Our target was a peptide maturation system acyl carrier-related protein from Faecalicatena contorta, or possibly one domain of it, and our binder was a nanobody.

The target sequence: MCTINEFNKIMVKRSGIDFSQNTQLWNTPLLGNELNIPVRELILIYFDIESVFKFKVPEDEIIEGCFKTYDSILKMIKKYVTLEY

The starting nanobody, numbered sequentially rather than by an antibody scheme: QVQLVESGGSLVQPGGSLRLSCAASGRTSSIYAMGWFRQAPGKEREFVAAIRLSSGRINYADSAKGRFTLSRDNTKNTVYLQMNSLKPDDTAVYYCAALIFFLTPFSEEYIDYWGQGTQVTVSS

Predicted starting complex, target first:
């Protein structure tokens, strides 16, 4: 499970949250009052994902709201990492 | 700071057409996306259409698709909503909206700037 381990490393680095230990947070809005991740950190998460997983996030994914939650980002990564292999 | 000013709302008969405009002023270079929401009496505000200013990508709500066309004037930081084949169900206050951050969806809870709204009434 290289993909989820690498994604969790990004999320711990940028948010301080270990989502593998907090599965109740997987569908909680990242920018919402509960998690309150700064927009600057979300931008860094975006760039880290493109760097680590070696793909460009399609604009259609962003339009559909893929950066709203941990779960939606993970689902998007799995879609594109599989295709590149 | 960004200010949005809508215009073009009017009373029109069913089957008619209207063109709404929204002019942005202030720090307009920071705007990632602009678009429209609407709120009918007694209903929640709903998405209508949005354009990403850099790419030109446009998306529409299902209720708008085929009847409404979003466009922009690159020289004036203005977006237009051409509304054709208007129905009584299109009666609403139409709000211009601007989104600054490219990673957030164009949805009500993430909109950074709102206009004051323009009334569209479709009735005979």
């Amino acid at each position: 499970m290289c993909t989820i381990n690498e994604f969790n490393k990004i999320m711990v680095k940028r948010s301080g949250i270990d989502f593998s230990q907090n599965t109740q947070l997987w569908n909680t809005p990242l920018l919402g009052n509960e998690l309150n991740i700064p927009v600057r950190e979300l931008i860094l998460i975006y760039f880290d994902i493109e760097s680590v997983f070696k793909f460009k996030v399609p604009e259609d994914e962003i339009i559909e709201g893929c950066f709203k939650t941990y779960d939606s980002i993970l689902k998007m990564i799995k879609k594109y990492v599989t295709l590149e292999y | 700071q960004v200010q949005l000013v809508e215009s073009g709302g009017s009373l029109v008969q069913p089957g008619g057409s209207l063109r709404l405009s929204c002019a942005a002023s202030g720090r307009t270079s920071s705007i990632y996306a602009m678009g429209w929401f609407r709120q009918a009496p007694g209903k929640e505000r709903e998405f209508v259409a949005a354009i990403r200013l850099s790419s030109g990508r446009i998306n529409y709500a299902d209720s708008a698709k085929g009847r409404f066309t979003l466009s922009r004037d690159n020289t004036k930081n203005t977006v237009y909503l051409q509304m054709n084949s208007l129905k009584p169900d299109d009666t609403a206050v139409y709000y211009c909206a601007a989104l600054i951050f490219f990673l957030t969806p164009f949805s009500e809870e993430y909109i950074d700037y709102w206009g004051q709204g323009t009334q569209v009434t479709v009735s005979s």

The site had a hydrophobic patch, formed by helical Val39, Leu42, Ile43, Tyr46, Phe47, Ile62 and Ile63 with loop residues Leu31, Gly65 and Phe67. Alongside lay acidic Glu59 and Asp60 and basic Lys68. The nanobody's CDR3 loop covered much of the patch and reached Lys68, while CDR1 and CDR2 met the acidic edge.

Every structure and binding outcome here was computed, not measured. A script chose the substitutions and applied them to the best sequence so far, which I'll call the working design.

## Mutant 1

The variant with L103I and T104D, both in CDR3, showed a large predicted loss in affinity. Binder Leu103 had nestled among the target's Leu42, Ile43, Tyr46, Ile62 and Phe67, while Thr104 grazed Leu31. The mutant had no reliable pose, so I could read no new contacts. A charge beside the hydrophobic patch may have been costly, but Leu103 changed too.

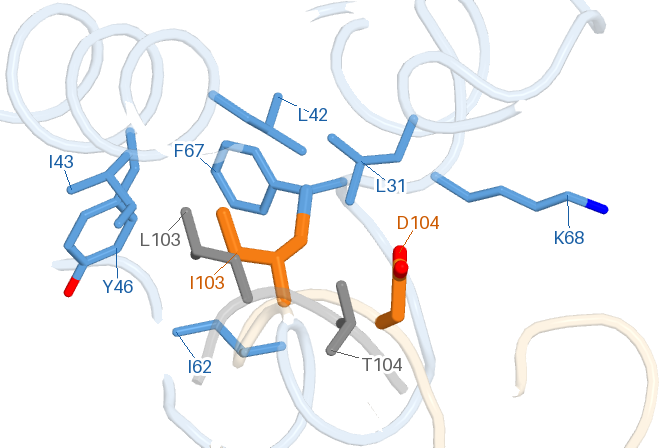
L103I and T104D near target Leu31, Leu42 and Tyr46, with old side chains gray, new ones orange and target residues blue. Only one of the repeated predictions is pictured each time, with dashes for its possible hydrogen bonds; the text goes by what most predictions agree on, which may be fewer bonds.

## Mutant 2

Carrying R52K and E109Q, the binder was predicted to bind far worse than the working design. In CDR2, Arg52 had lain against the target's Glu59 and Ile63; in CDR3, Glu109 had formed a salt bridge with Lys68. Lysine lacks arginine's broad, flat tip and glutamine lacks glutamate's charge, so either could explain the uncertain placement.

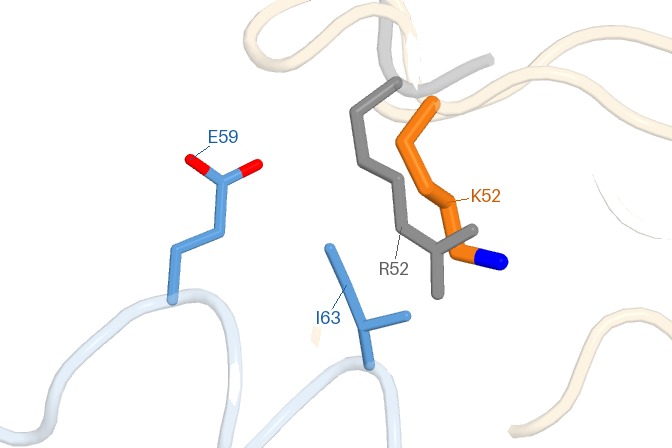
R52K beside target Glu59 and Ile63.

## Mutant 3

The binder bearing L103V and P105A was modelled as sticking far less well, with no dependable pose. Valine shortened the side chain reaching into the hydrophobic patch, and alanine replaced a proline resting on target Gly65. Perhaps CDR3 lost both filling and stiffness.

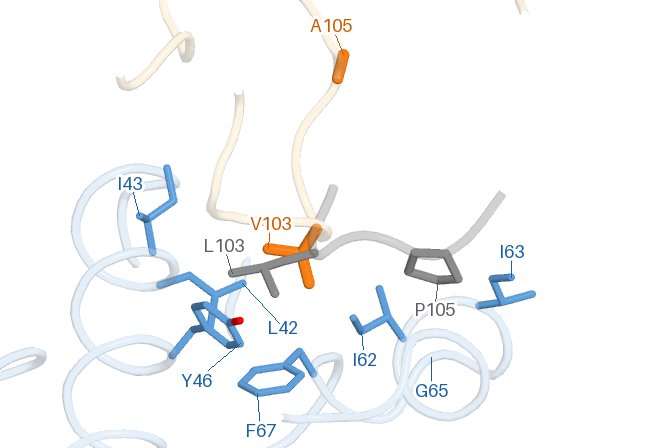
L103V and P105A with target Leu42, Tyr46, Gly65 and Phe67.

## Mutant 4

With F101M and F102L, one would expect much weaker binding than with the working design. Binder Phe101 had covered target Val39, and Phe102 had leaned on Tyr46 and Ile62. Both replacements were hydrophobic, yet no convincing complex emerged, suggesting that ring shape mattered at one or both positions.

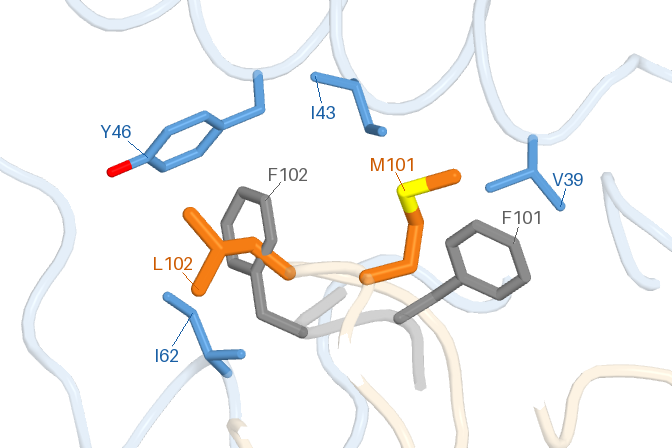
F101M and F102L facing target Val39, Tyr46 and Ile62.

## Mutant 5

For S55M with E109S, the predicted effect on binding was strongly unfavorable. Ser55 in CDR2 had hydrogen-bonded to target Glu59, a role methionine cannot fill, and serine at 109 had no charge to offer Lys68. Losing polar anchors on both sides might explain why the binder found no settled position.

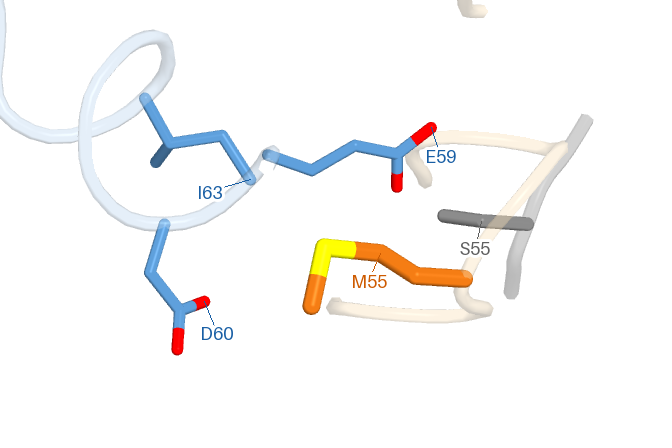
S55M near target Glu59, Asp60 and Ile63.

## Mutant 6

Y32R in CDR1 and N59T in CDR2 together favored binding in the prediction, and this became the working design. Binder Tyr32 had hydrogen-bonded to target Glu59, whereas Arg32 made no lasting contact. Binder Thr59 only brushed Ile63, as the asparagine had, and the unchanged Arg57 gained packing against Ile63.

Those contacts did not fully explain the gain. Extra positive charge near the acidic edge may have helped, but neither substitution was tried alone.

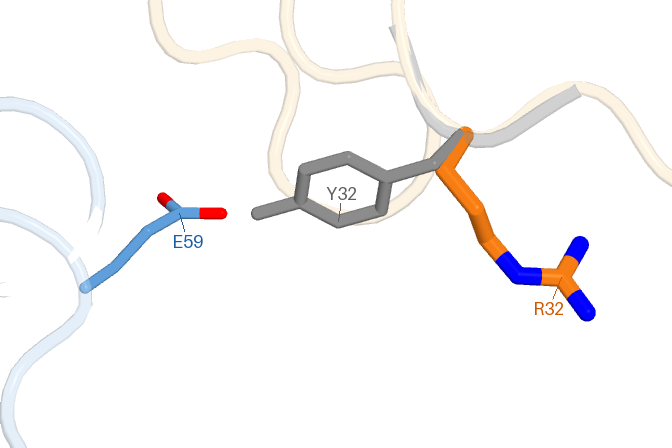
Y32R and target Glu59.

## Mutant 7

The L103F and P105Y variant brought a steep predicted drop in affinity. Binder Leu103 had still occupied the hydrophobic patch, and Pro105 now touched target Lys68 as well as Gly65. Large aromatic rings may have crowded these close-fitting spots, though there was no trustworthy pose to confirm it.

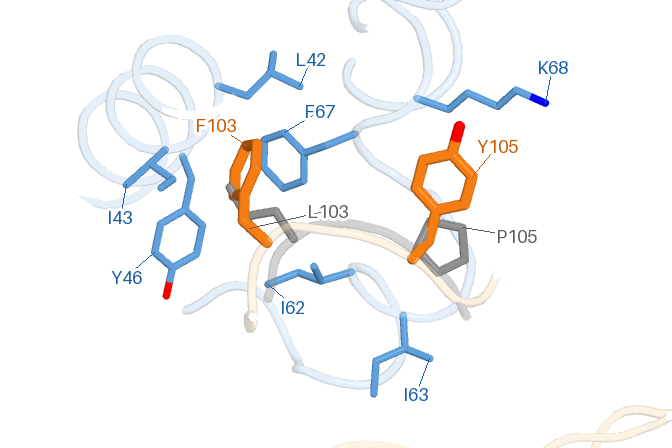
L103F and P105Y with target Leu42, Tyr46, Phe67 and Lys68.

## Mutant 8

Carrying S55T and E109P, the binder was computed to bind much worse and could not be placed with confidence. Threonine kept the hydroxyl that Ser55 had offered target Glu59, but added a methyl group. Glu109 had only skimmed Lys68 in this working design, so any harm from proline might have come through the loop's backbone.

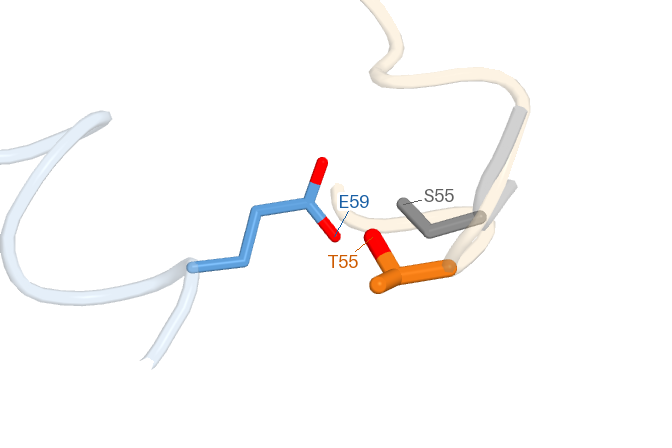
S55T next to target Glu59.

## Mutant 9

The binder bearing R57K and Y110P was predicted to hold the target far more weakly, its position unresolved. Arg57 had paired with target Asp60 and packed against Ile63, while Tyr110 had covered Leu31 and Lys68. Lysine preserved the charge but changed its geometry; proline removed the ring and could have distorted CDR3.

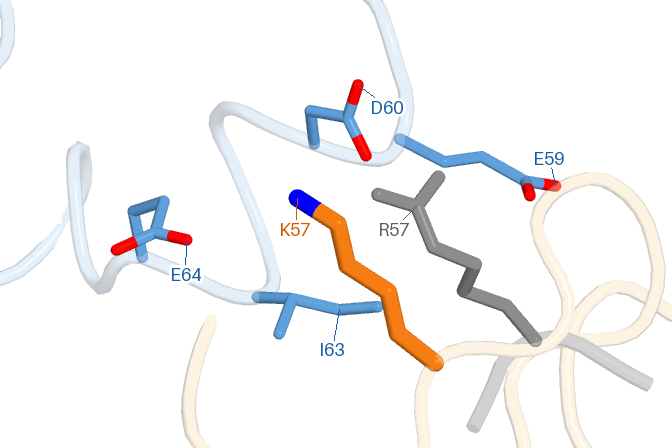
R57K near target Glu59, Asp60 and Ile63.

## Mutant 10

Given F102P and P105L, one would expect a far looser grip on the target. Binder Phe102 had rested on target Tyr46, and Pro105 on Gly65 and Lys68. This pair removed a ring and effectively moved a proline, plausibly reshaping the loop, and no credible pose resulted.

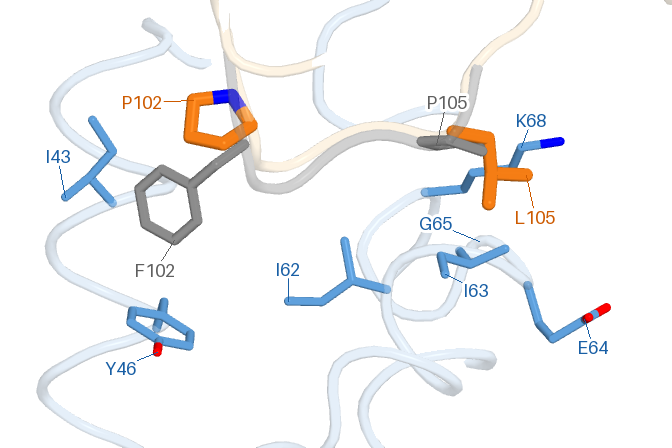
F102P and P105L laid onto the earlier design's pose, near target Tyr46, Gly65 and Lys68.

## Mutant 11

For F101A with L103Y, the computed effect was again very unfavorable for binding. Binder Phe101 had by now spanned target Val39, Leu42 and Ile43, which alanine could hardly cover. Tyrosine at 103 brought bulk and a hydroxyl to an oily spot. Either might account for the lack of a defined complex.

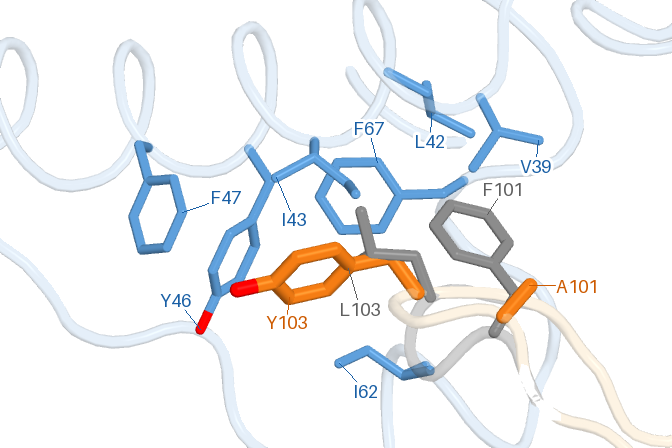
F101A and L103Y laid onto the earlier design's pose, facing target Val39, Leu42, Ile43 and Tyr46.

## Mutant 12

F102W and L103I, side by side in CDR3, were predicted to favor binding, and both joined Y32R and N59T in the working design. Where binder Phe102 had packed only against target Tyr46, Trp102 reached Ile43, Tyr46, Phe47 and Ile62. Ile103 kept leucine's contacts with Leu42, Ile43, Tyr46 and Phe67, but gave up Ile62.

The larger indole ring seemed to cover more hydrophobic surface, including what position 103 had released, though the credit belonged to the pair. Remember that L103I had also appeared in mutant 1: its partner substitution or the background evidently mattered.

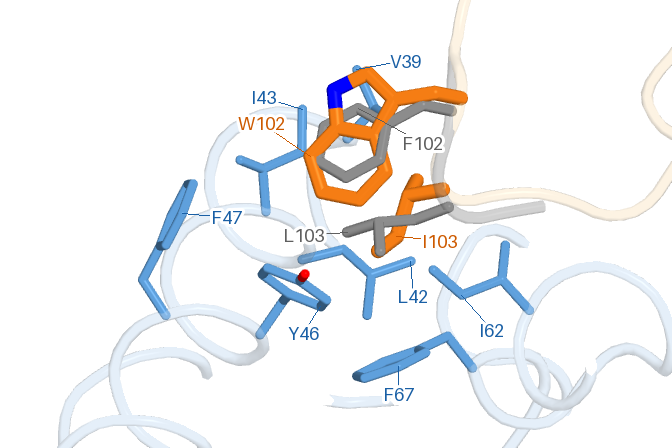
F102W and L103I against target Ile43, Tyr46, Phe47, Ile62 and Phe67.

## Mutant 13

The variant with R52S and S107Y lost a great deal of predicted affinity and had no clear pose. Binder Arg52 had packed against target Ile63, probably beyond a serine's reach. Ser107 in CDR3 had scarcely met Lys68, and a tyrosine there may have lacked room.

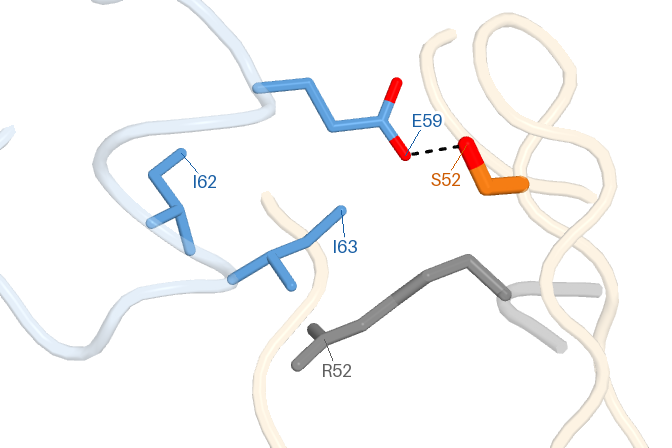
R52S with target Glu59, Ile62 and Ile63.

## Mutant 14

Carrying T59V and S107Y, the binder was likewise predicted to bind far worse, without a reliable placement. Binder Thr59 and Ser107 had only glanced off target Ile63 and Lys68 respectively, so lost contacts explained little. Sharing S107Y with the previous mutant made the tyrosine a suspect, without isolating it.

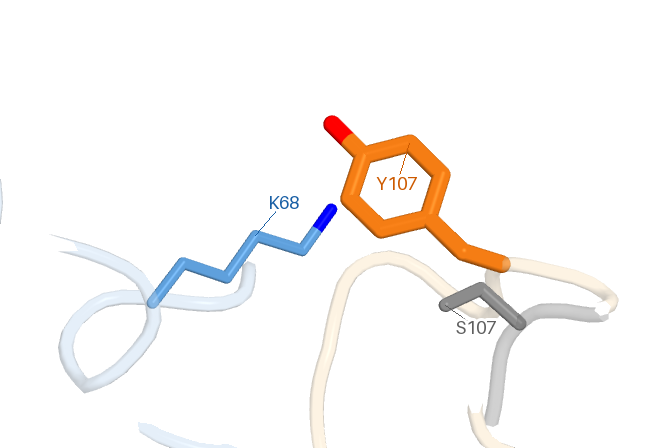
S107Y laid onto the earlier design's pose, beside target Lys68.

## Mutant 15

The binder bearing T104R and P105N was expected to stick much less well. Thr104 had lightly touched target Leu31 and Ile62, and Pro105 had sat on Gly65 and Lys68. A long, charged side chain near hydrophobic residues, or a loop loosened without its proline, could explain the uncertain pose.

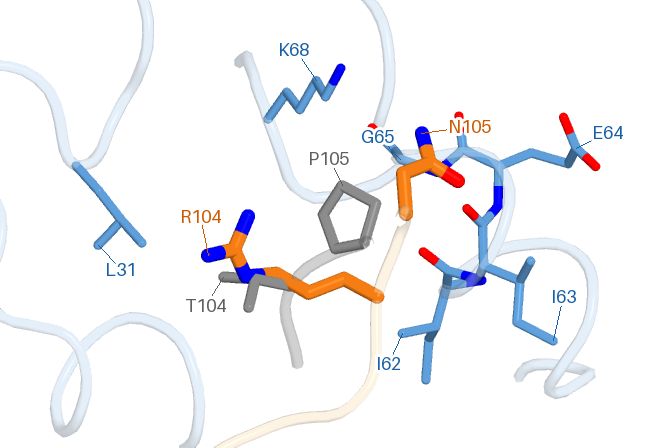
T104R and P105N laid onto the earlier design's pose, near target Leu31, Ile62, Gly65 and Lys68.

## Mutant 16

With W102P and I103L, one would expect far weaker binding, and no firm pose appeared. Proline stripped away the ring covering target Ile43, Tyr46, Phe47 and Ile62. Since leucine at 103 had fitted the patch in earlier working designs, the proline seemed the likelier cause.

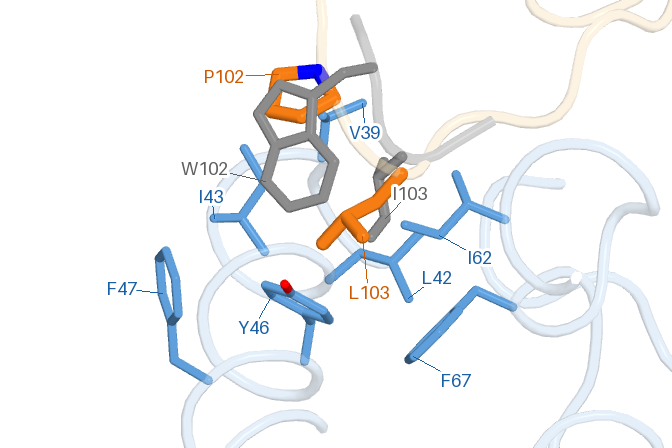
W102P and I103L facing target Ile43, Tyr46, Phe47 and Ile62.

## Mutant 17

For W102P with T104A, the modelled effect on binding was severely unfavorable, with the complex again unresolved. Binder Thr104 had made only marginal contact with target Leu31 and Ile62, whereas Trp102 had packed broadly. Every mutant with proline at 102 had now fared badly, consistent with a need for the ring or for an unkinked backbone.

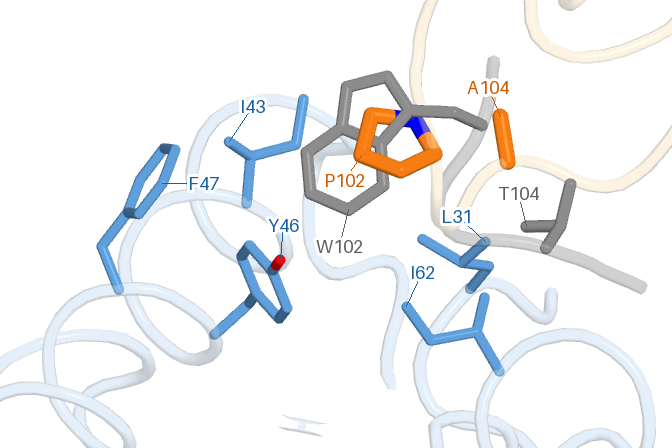
W102P and T104A near target Leu31, Tyr46, Phe47 and Ile62.

## Mutant 18

I103M and Y110F within CDR3 strongly disfavored predicted binding, leaving no pose I could trust. Flexible methionine replaced the branched Ile103 that had fitted against target Leu42, Ile43, Tyr46 and Phe67. Phenylalanine kept the ring that Tyr110 had laid on Leu31 and Lys68, dropping only the hydroxyl. The old contacts did not explain so large a loss.

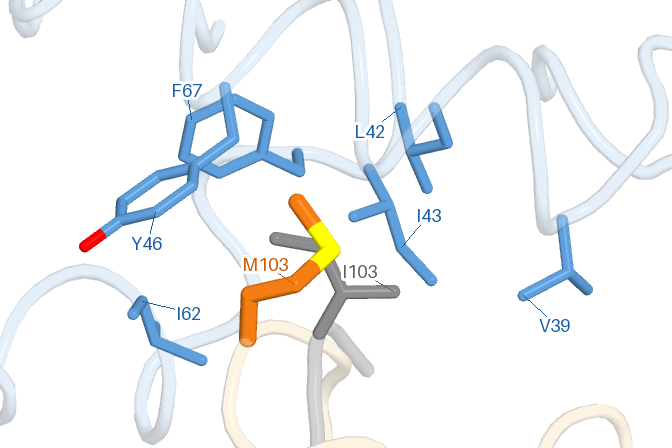
I103M among target Leu42, Ile43, Tyr46 and Phe67.

## Mutant 19

The I103L and S107T variant showed a predicted loss in affinity, though it kept a readable pose. Binder Leu103 held the isoleucine's contacts and regained target Ile62, and Phe101 picked up Leu42 and Ile43. Thr107 lost the serine's faint touch on Lys68.

So more contacts did not mean a better prediction. Leucine may have suited Trp102 less well, or threonine may have disturbed the loop; I could not separate the two.

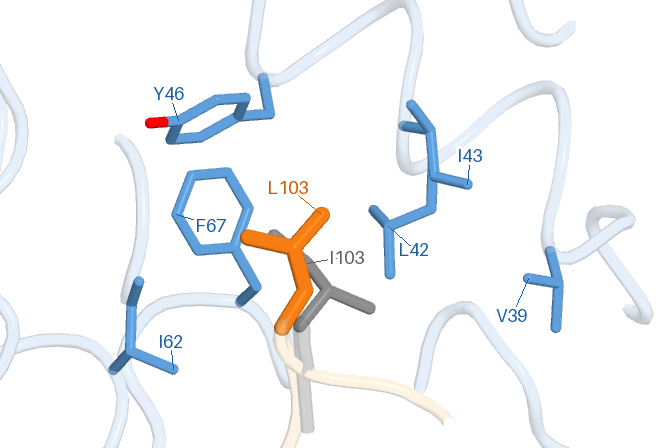
I103L among target Leu42, Ile43, Tyr46, Ile62 and Phe67.

## The overall design

The best design was mutant 12, carrying Y32R, N59T, F102W and L103I. It was predicted to bind far better than the start, with moderate confidence in its interface.

Its sequence: QVQLVESGGSLVQPGGSLRLSCAASGRTSSIRAMGWFRQAPGKEREFVAAIRLSSGRITYADSAKGRFTLSRDNTKNTVYLQMNSLKPDDTAVYYCAALIFWITPFSEEYIDYWGQGTQVTVSS

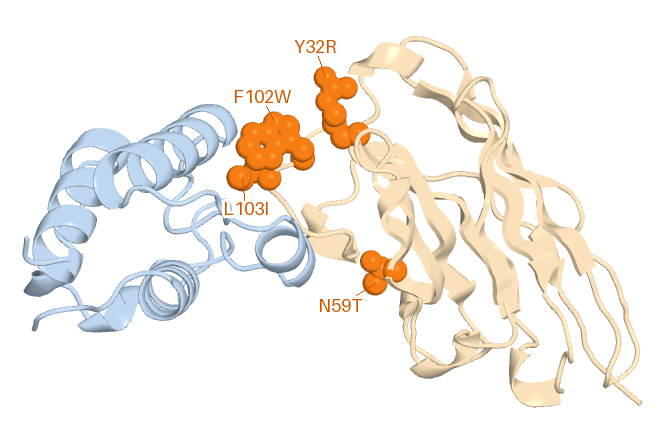
The final complex, with the target pale blue, the binder pale orange and side chains differing from the start as orange spheres.

What, then, did this target want? The predictions favored a hydrophobic CDR3 core: phenylalanine at 101 over target Val39, a large aromatic at 102 across Ile43, Tyr46, Phe47 and Ile62, and a branched aliphatic at 103 against Leu42, Ile43, Tyr46 and Phe67. Tryptophan with isoleucine was the best pairing seen.

Around that core, they favored keeping binder Pro105 on target Gly65 and Lys68, acidic Glu109 paired with Lys68, and Tyr110 over Leu31 and Lys68. In CDR2, they favored Arg52 on Ile63, the small Ser55 hydrogen-bonding to Glu59, and Arg57 bridging to Asp60. Arg32 and Thr59 were favored together, despite little direct contact.

The predictions argued against new prolines in CDR3, losing the rings at 101 and 102, aromatics at 103 or 107, charges at 104, and replacing Pro105 or the CDR2 arginines. Because every substitution came with a partner, these were preferences inferred from pairs, and even conservative-looking pairs could carry a large predicted cost.